# Redesigning a nanobody against a transthyretin-like protein

The starting design is a nanobody (VHH) that sits across strands and loops of its target, a transthyretin-like family protein from Strongyloidea.

Target: MYQMRLLIIFALAICSSSIRQQSVAVSGRLMCGDRPAAGVKVKLWDEDDGPDPDDVLDEAYTDEGGAFFLKGSERELTNIDPVVKVYHDCDDGILPGQRKVKFYIPDTYISSGSTPKRVFNLGMINLEIIFAKEERVFF

Starting nanobody: QVQLVESGGGLVQPGGRLRLSCAASGFTFRYTLMQWYRQSPGTERELVAAILSDRAPFDYGDSVKGRFTISRDNAKTTVYLEMNSLKPEDTATYYCSANINNVDYWGRGTQVTVSS

Here is the predicted structure of the unmutated complex.
């Protein structure tokens, strides 16, 4: 009797852990005015409530047309909070550091499991925009 | 109106090759996110590959990474899926998709059957 109960509890714990695997995919195109924002660093983050520097799910540089594609997955007890971070110098002149902008991905694009079922299309973003909560970062 | 017409499916032996094509019309093709999905009876559609521009970026589902290659020709408004080292589990209806403002438009699909 108790051996079967222990096996059931162990099996349920394993299944619960599998249920919390979450994934997301995003694509977009970055512009600086009428020019592609090529070679721009983009990162896909999970910005959970905890301090966690290993929440980077994916990263890339935009191609010559300003295009990027990012995807990632993470096992977590709560819903992930996916965000795209863009580090760029559009209209920045000789200022030190880079402009950093964040774009949150709607949670309806979060998939159960390690493989995203759909891609969030960020669309075309003109980085000349001065975003209200943008930051300046130094590397 | 958006039209997507897949072709190139068929019956092939395990280890074989196929090239799928998707002819697109009715929208601005350049820099439109184009995708391949597949579906077997009784299962959900599975994302196979995605492409945003003619050079990059690309994305591939884990089950096909390294075996399939997506590409596009903007002059012909056509997206391709080159399928190599085909396995019986690749048997499915393959659908071309255009994602326009996060609305997915679908073709009618082309059947791929991998069998001895």
């Amino acid at each position: 009797m108790y051996q079967m109960r222990l096996l059931i509890i162990f099996a349920l714990a394993i299944c619960s852990s599998s249920i919390r695997q979450q994934s997301v995919a995003v694509s977009g195109r970055l512009m600086c005015g009428d020019r592609p924002a090529a070679g721009v660093k983009v990162k896909l983050w999970d910005e959970d409530d905890g301090p966690d520097p290993d929440d980077v799910l994916d990263e890339a540089y935009t191609d010559e047309g300003g295009a990027f594609f990012l995807k990632g997955s993470e096992r977590e007890l709560t819903n992930i909070d996916p965000v795209v971070k863009v580090y760029h110098d559009c209209d920045d002149g000789i200022l030190p550091g880079q402009r950093k902008v964040k774009f949150y991905i709607p949670d309806t694009y979060i998939s159960s499991g390690s493989t995203p079922k759909r891609v969030f299309n960020l669309g075309m973003i003109n980085l000349e925009i001065i975003f209200a909560k943008e930051e300046r970062v130094f590397f | 109106q958006v039209q997507l017409v897949e072709s190139g499916g068929g019956l092939v032996q395990p280890g074989g090759r196929l090239r799928l094509s998707c002819a697109a019309s009715g929208f601005t093709f350049r820099y439109t996110l184009m995708q391949w999905y597949r579906q077997s009876p009784g299962t959900e559609r599975e994302l196979v590959a995605a492409i945003l521009s003619d050079r990059a970026p690309f994305d591939y589902g884990d089950s096909v990474k390294g075996r399939f290659t997506i590409s596009r020709d903007n002059a012909k408004t056509t997206v391709y899926l080159e399928m190599n080292s085909l396995k019986p589990e690749d048997t499915a209806t393959y659908y071309c998709s255009a994602n326009i403002n996060n609305v997915d438009y679908w073709g009618r699909g082309t059947q791929v059957t991998v069998s001895s």

Numbering is sequential along each chain, without an antibody scheme, and residues belong to the binder unless marked as the target's. All structures and effects on binding are computed from predicted interfaces, not measured.

In CDR1, Y31 rests on target R29 and G65, and L33 on target V119. In CDR2, A50, L52 and P57 cover the target strand from A67 to F69, while S53 hydrogen-bonds to target D63. Framework Y37 and CDR3 N102 hydrogen-bond to the target backbone at K117 and N121, respectively. Each step modifies the best design so far, called the template.

## Step 1: P57E

The CDR2 swap P57E is computed to be favorable and becomes the template. Proline lies against target A67, F68 and F69, whereas glutamate only grazes the last. A56 now meets target A67 and F68, and R55 reaches target D63, although D59 loses its salt bridge to target K71. Removing proline's backbone constraint may let its neighbors settle better.

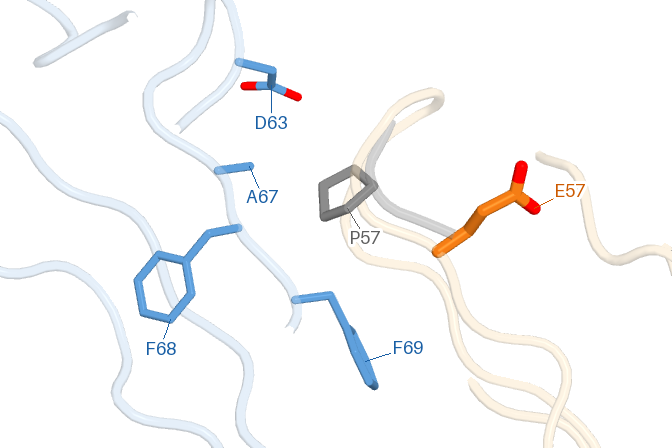
P57E with target D63, A67, F68 and F69, showing the old side chain in gray, the new in orange and target residues in blue. These views use one predicted model apiece and draw its polar contacts as dashes; only those that persist from model to model count as bonds in the text.

## Step 2: S53Y

With S53Y in CDR2, the modelled interface deteriorates sharply. Tyrosine leans on target R29 but gives up serine's hydrogen bond to target D63, and Y31 leaves target G65 and A67. The ring seems too bulky for this polar site.

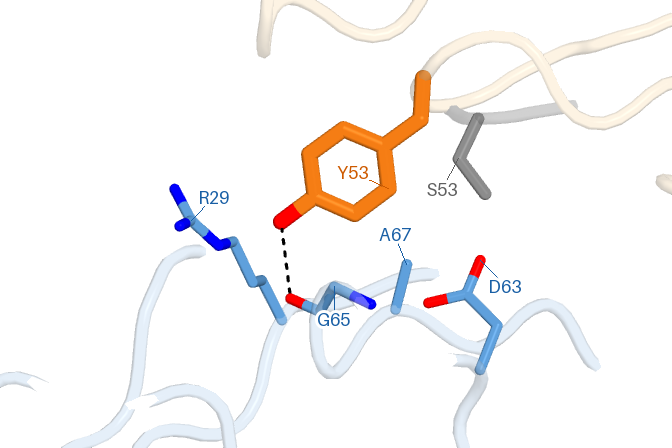
S53Y with target R29, D63, G65 and A67.

## Step 3: N99L

N99L, in CDR3, greatly underperforms in silico. Asparagine hydrogen-bonds to target N121 through both backbone and side chain. Leucine merely rests against that residue, and N102 stops packing there. Since the two side chains are similar in size, the missing amide is the likely cause.

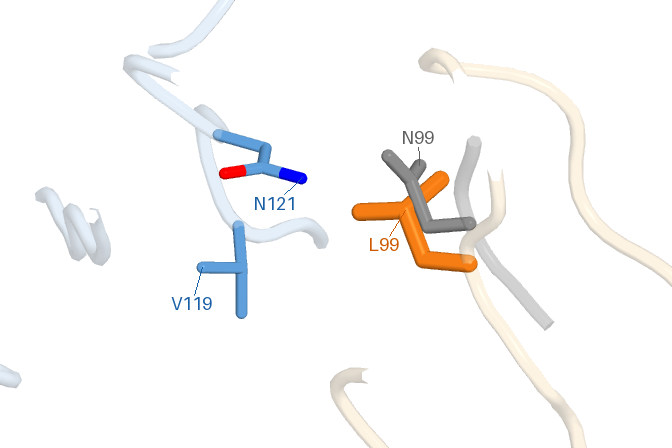
N99L beside target V119 and N121.

## Step 4: E57K/F58Y/D104N

E57K/F58Y/D104N outperforms the template in silico, and all three swaps are carried forward. In CDR2, K57 brushes target F69 just as glutamate does. Y58 keeps phenylalanine's contacts with target F69 and K71 but drops target P116. Position 104, in CDR3, has no lasting contact either way. These contacts do not explain the gain, and no single swap can be credited.

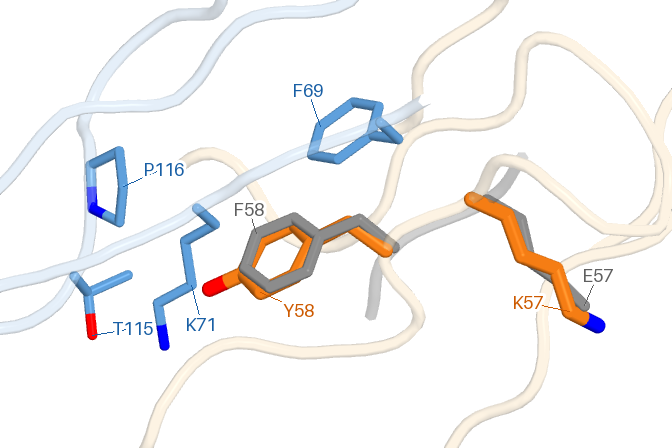
F58Y and E57K with target F69, K71, T115 and P116.

## Step 5: A50Y

The A50Y variant is expected to be a much weaker binder. This CDR2 position still touches target F69 and now reaches target V119, but Y31, L47 and L52 lose target A67, R118 and G28, respectively. A large ring here probably props the surfaces apart.

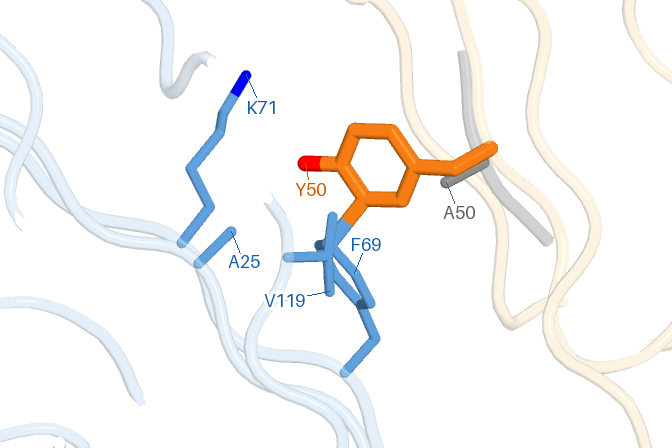
A50Y among target A25, F69, K71 and V119.

## Step 6: R55N

R55N is computed to be strongly unfavorable. The CDR2 arginine lies against target D63, while the shorter, neutral asparagine finds no stable partner. The binder shifts, with L33 moving from target V119 to target S27. Arginine's reach and positive charge may help hold the pose beside an acidic residue.

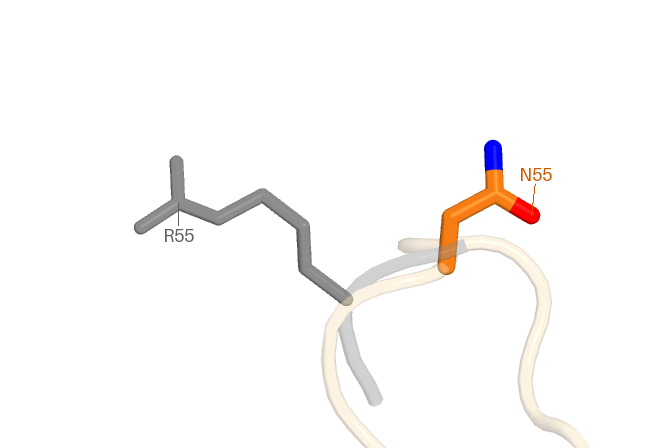
R55N, with the old binder laid onto the new pose and no target residue close enough to draw.

## Step 7: L52D

The modelled interface deteriorates severely with L52D, also in CDR2. Leucine covers target G28 and A67, whereas the aspartate variant cannot be placed reliably. Burying a charge against these small, nonpolar residues is probably costly.

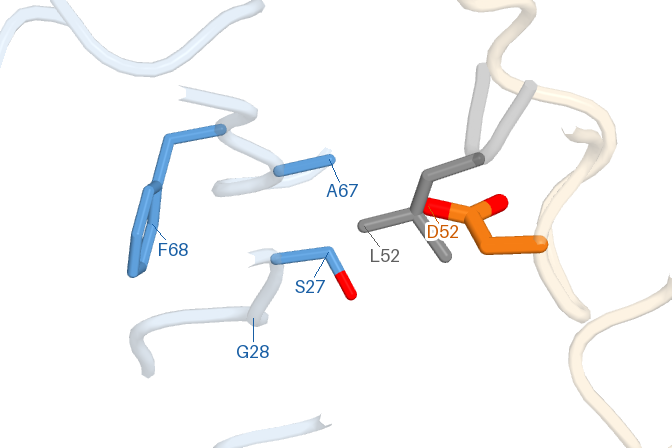
L52D with target S27, G28, A67 and F68.

## Step 8: L33A

In CDR1, L33A underperforms by a wide margin in silico. The template's leucine spans target F69, V119 and N121, and alanine holds none of them. N99 also loses its backbone hydrogen bond to target N121, suggesting that leucine's bulk supports the neighboring contacts.

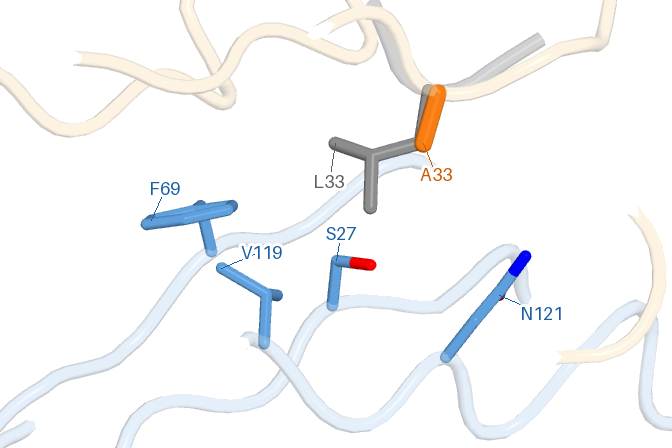
L33A with target S27, F69, V119 and N121.

## Step 9: L33G/Y58L/N102F

L33G/Y58L/N102F is expected to make a far weaker binder. The swaps remove the bridging leucine, the ring on target F69 and K71, and the CDR3 asparagine that touches target F120 and hydrogen-bonds to the backbone of target N121. No dependable pose emerges, and the loss cannot be divided among the three.

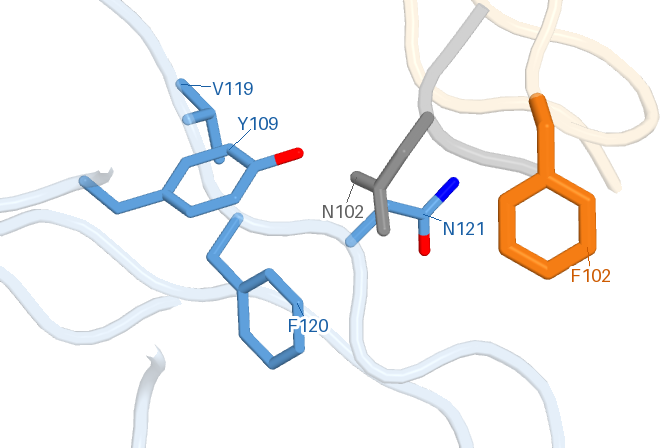
N102F, with the variant laid onto the earlier design's pose, near target Y109, V119, F120 and N121.

## Step 10: Y58I

Y58I alone is computed to be highly unfavorable. With tyrosine's packing against target F69 and K71 removed, the binder's placement becomes uncertain. A branched aliphatic side chain apparently cannot replace the flat aromatic face.

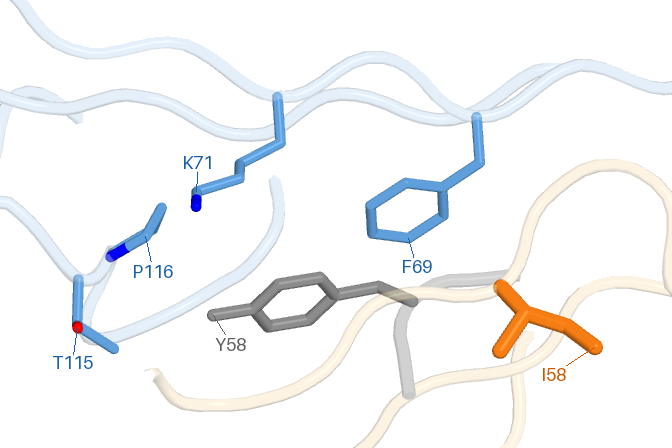
Y58I, with the variant laid onto the earlier design's pose, near target F69, K71, T115 and P116.

## Step 11: Y31S

Y31S leaves the modelled interface about as good as before, so the template keeps tyrosine. The CDR1 ring covers target R29, G65 and A67, while serine only skims the first, and L33 gains target S27. Despite its visible packing, this ring appears dispensable.

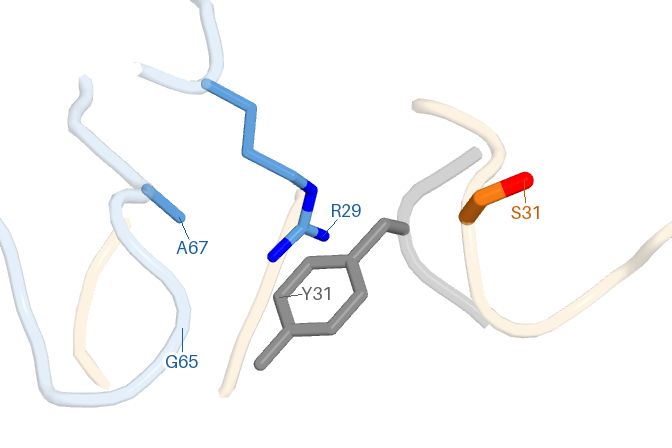
Y31S beside target R29, G65 and A67.

## Step 12: L33V/Q35A/S53D

L33V/Q35A/S53D falls far short of the template in silico. V33 retains only target F69, A35 loses glutamine's faint contact with target V119, and D53 replaces a hydrogen bond with a negative charge close to target D63. Both thinner packing and repulsion could contribute.

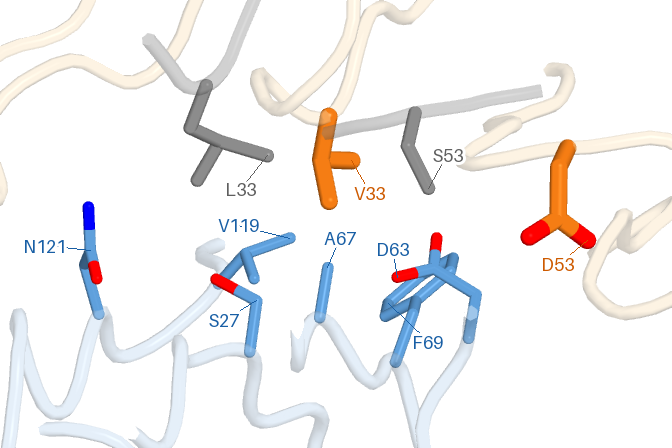
L33V and S53D with target S27, D63, A67, F69, V119 and N121.

## Step 13: Y58T

A much weaker binder is expected from Y58T. Threonine holds neither target F69 nor target K71. Salt bridges form from K57 to target D58 and from D59 to target K71, but they do not compensate. As with isoleucine, the missing ring seems to matter.

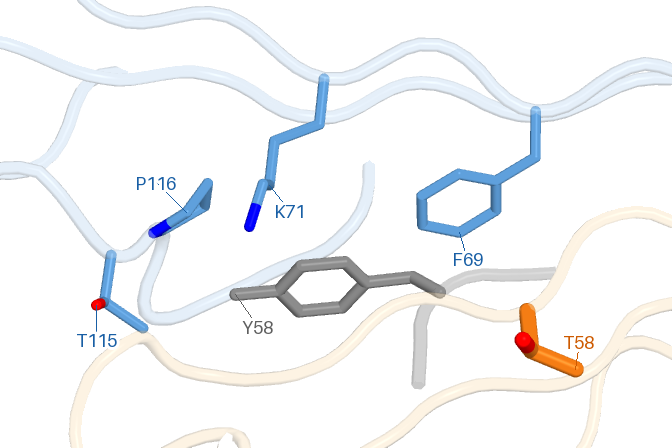
Y58T with target F69, K71, T115 and P116.

## Step 14: Y31D/A50S/K57P

Under Y31D/A50S/K57P, the modelled interface deteriorates greatly. D31 trades ring packing for a salt bridge to target R29, S50 stays on target F69, and P57 loses lysine's light touch there. Elsewhere, L33 leaves target F69, and L47 leaves target K117 and R118. Restoring proline may undo its earlier removal's benefit, but this step does not isolate it.

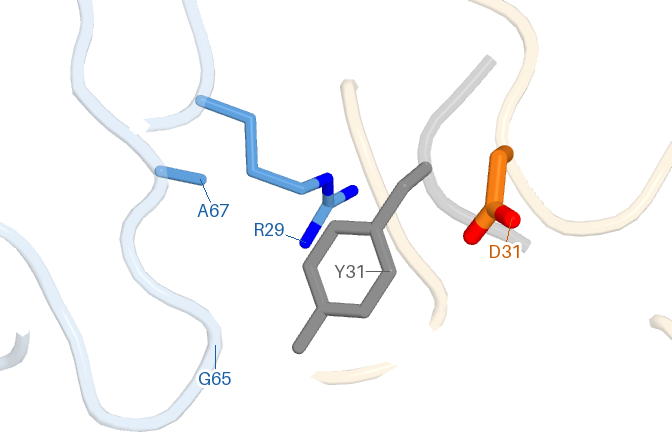
Y31D with target R29, G65 and A67.

## Step 15: S53Y

Tried on the current template, S53Y is computed to be unfavorable. Tyrosine now lies across target D63, G65 and A67, while Y31 loses the latter two. Serine's hydrogen bond is again absent, and a new one from the A56 backbone to target D63 seems insufficient to replace it.

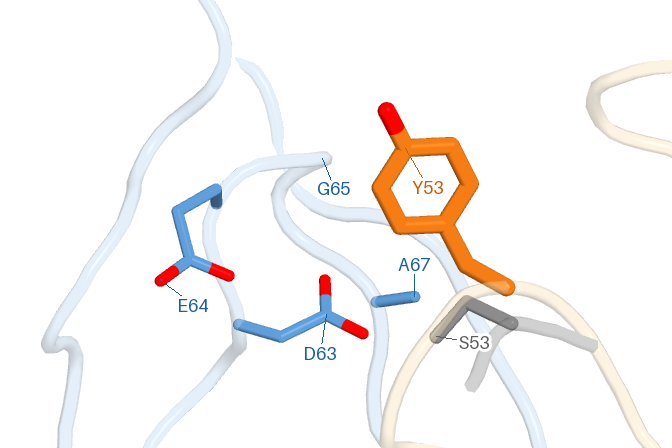
S53Y with target D63, E64, G65 and A67.

## Step 16: N101Y

N101Y performs about level with the template in silico and is not kept. Either side chain at this CDR3 position only grazes target N121, which may explain the tolerance. New contacts from L33 to target S27 and from N102 to target Y109 bring no clear benefit.

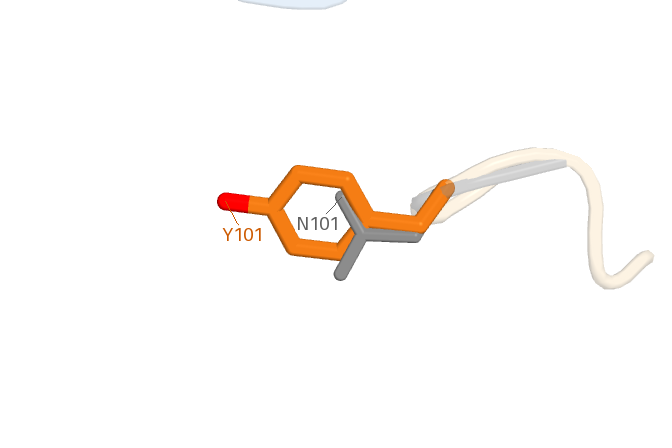
N101Y, with no target residue close enough to draw.

## The resulting design

The best design carries P57K/F58Y/D104N, from steps 1 and 4. It far outperforms the start in silico, and its interface is predicted with confidence.

Final nanobody: QVQLVESGGGLVQPGGRLRLSCAASGFTFRYTLMQWYRQSPGTERELVAAILSDRAKYDYGDSVKGRFTISRDNAKTTVYLEMNSLKPEDTATYYCSANINNVNYWGRGTQVTVSS

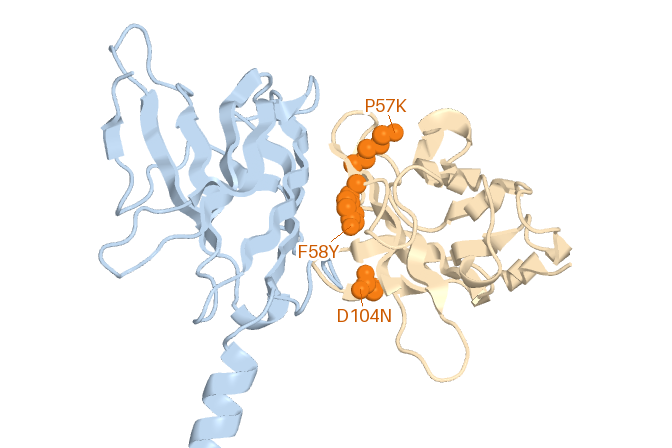
The final complex, with the target pale blue, the binder pale orange and side chains that differ from the start as orange spheres.

## What this target wants from a binder

The predictions favor closely fitted packing around target F69 and V119, with leucine at binder position 33, a small residue at 50 and an aromatic ring at 58. Nonpolar L52 extends this packing over target G28 and A67, and position 57 seems better without proline.

They also favor specific polar partners: small S53 and long, positive R55 at target D63, and the asparagines N99 and N102 at target N121, although N102 is never swapped alone. Positions 31 and 101 each tolerate the single swap tried.

The computed outcomes argue against bulk at 50 or 53, negative charge at 52 and probably 53, shorter side chains at 33 or 55, and losing the ring at 58 or the amide at 99. Salt bridges gained elsewhere are not predicted to make up for lost packing.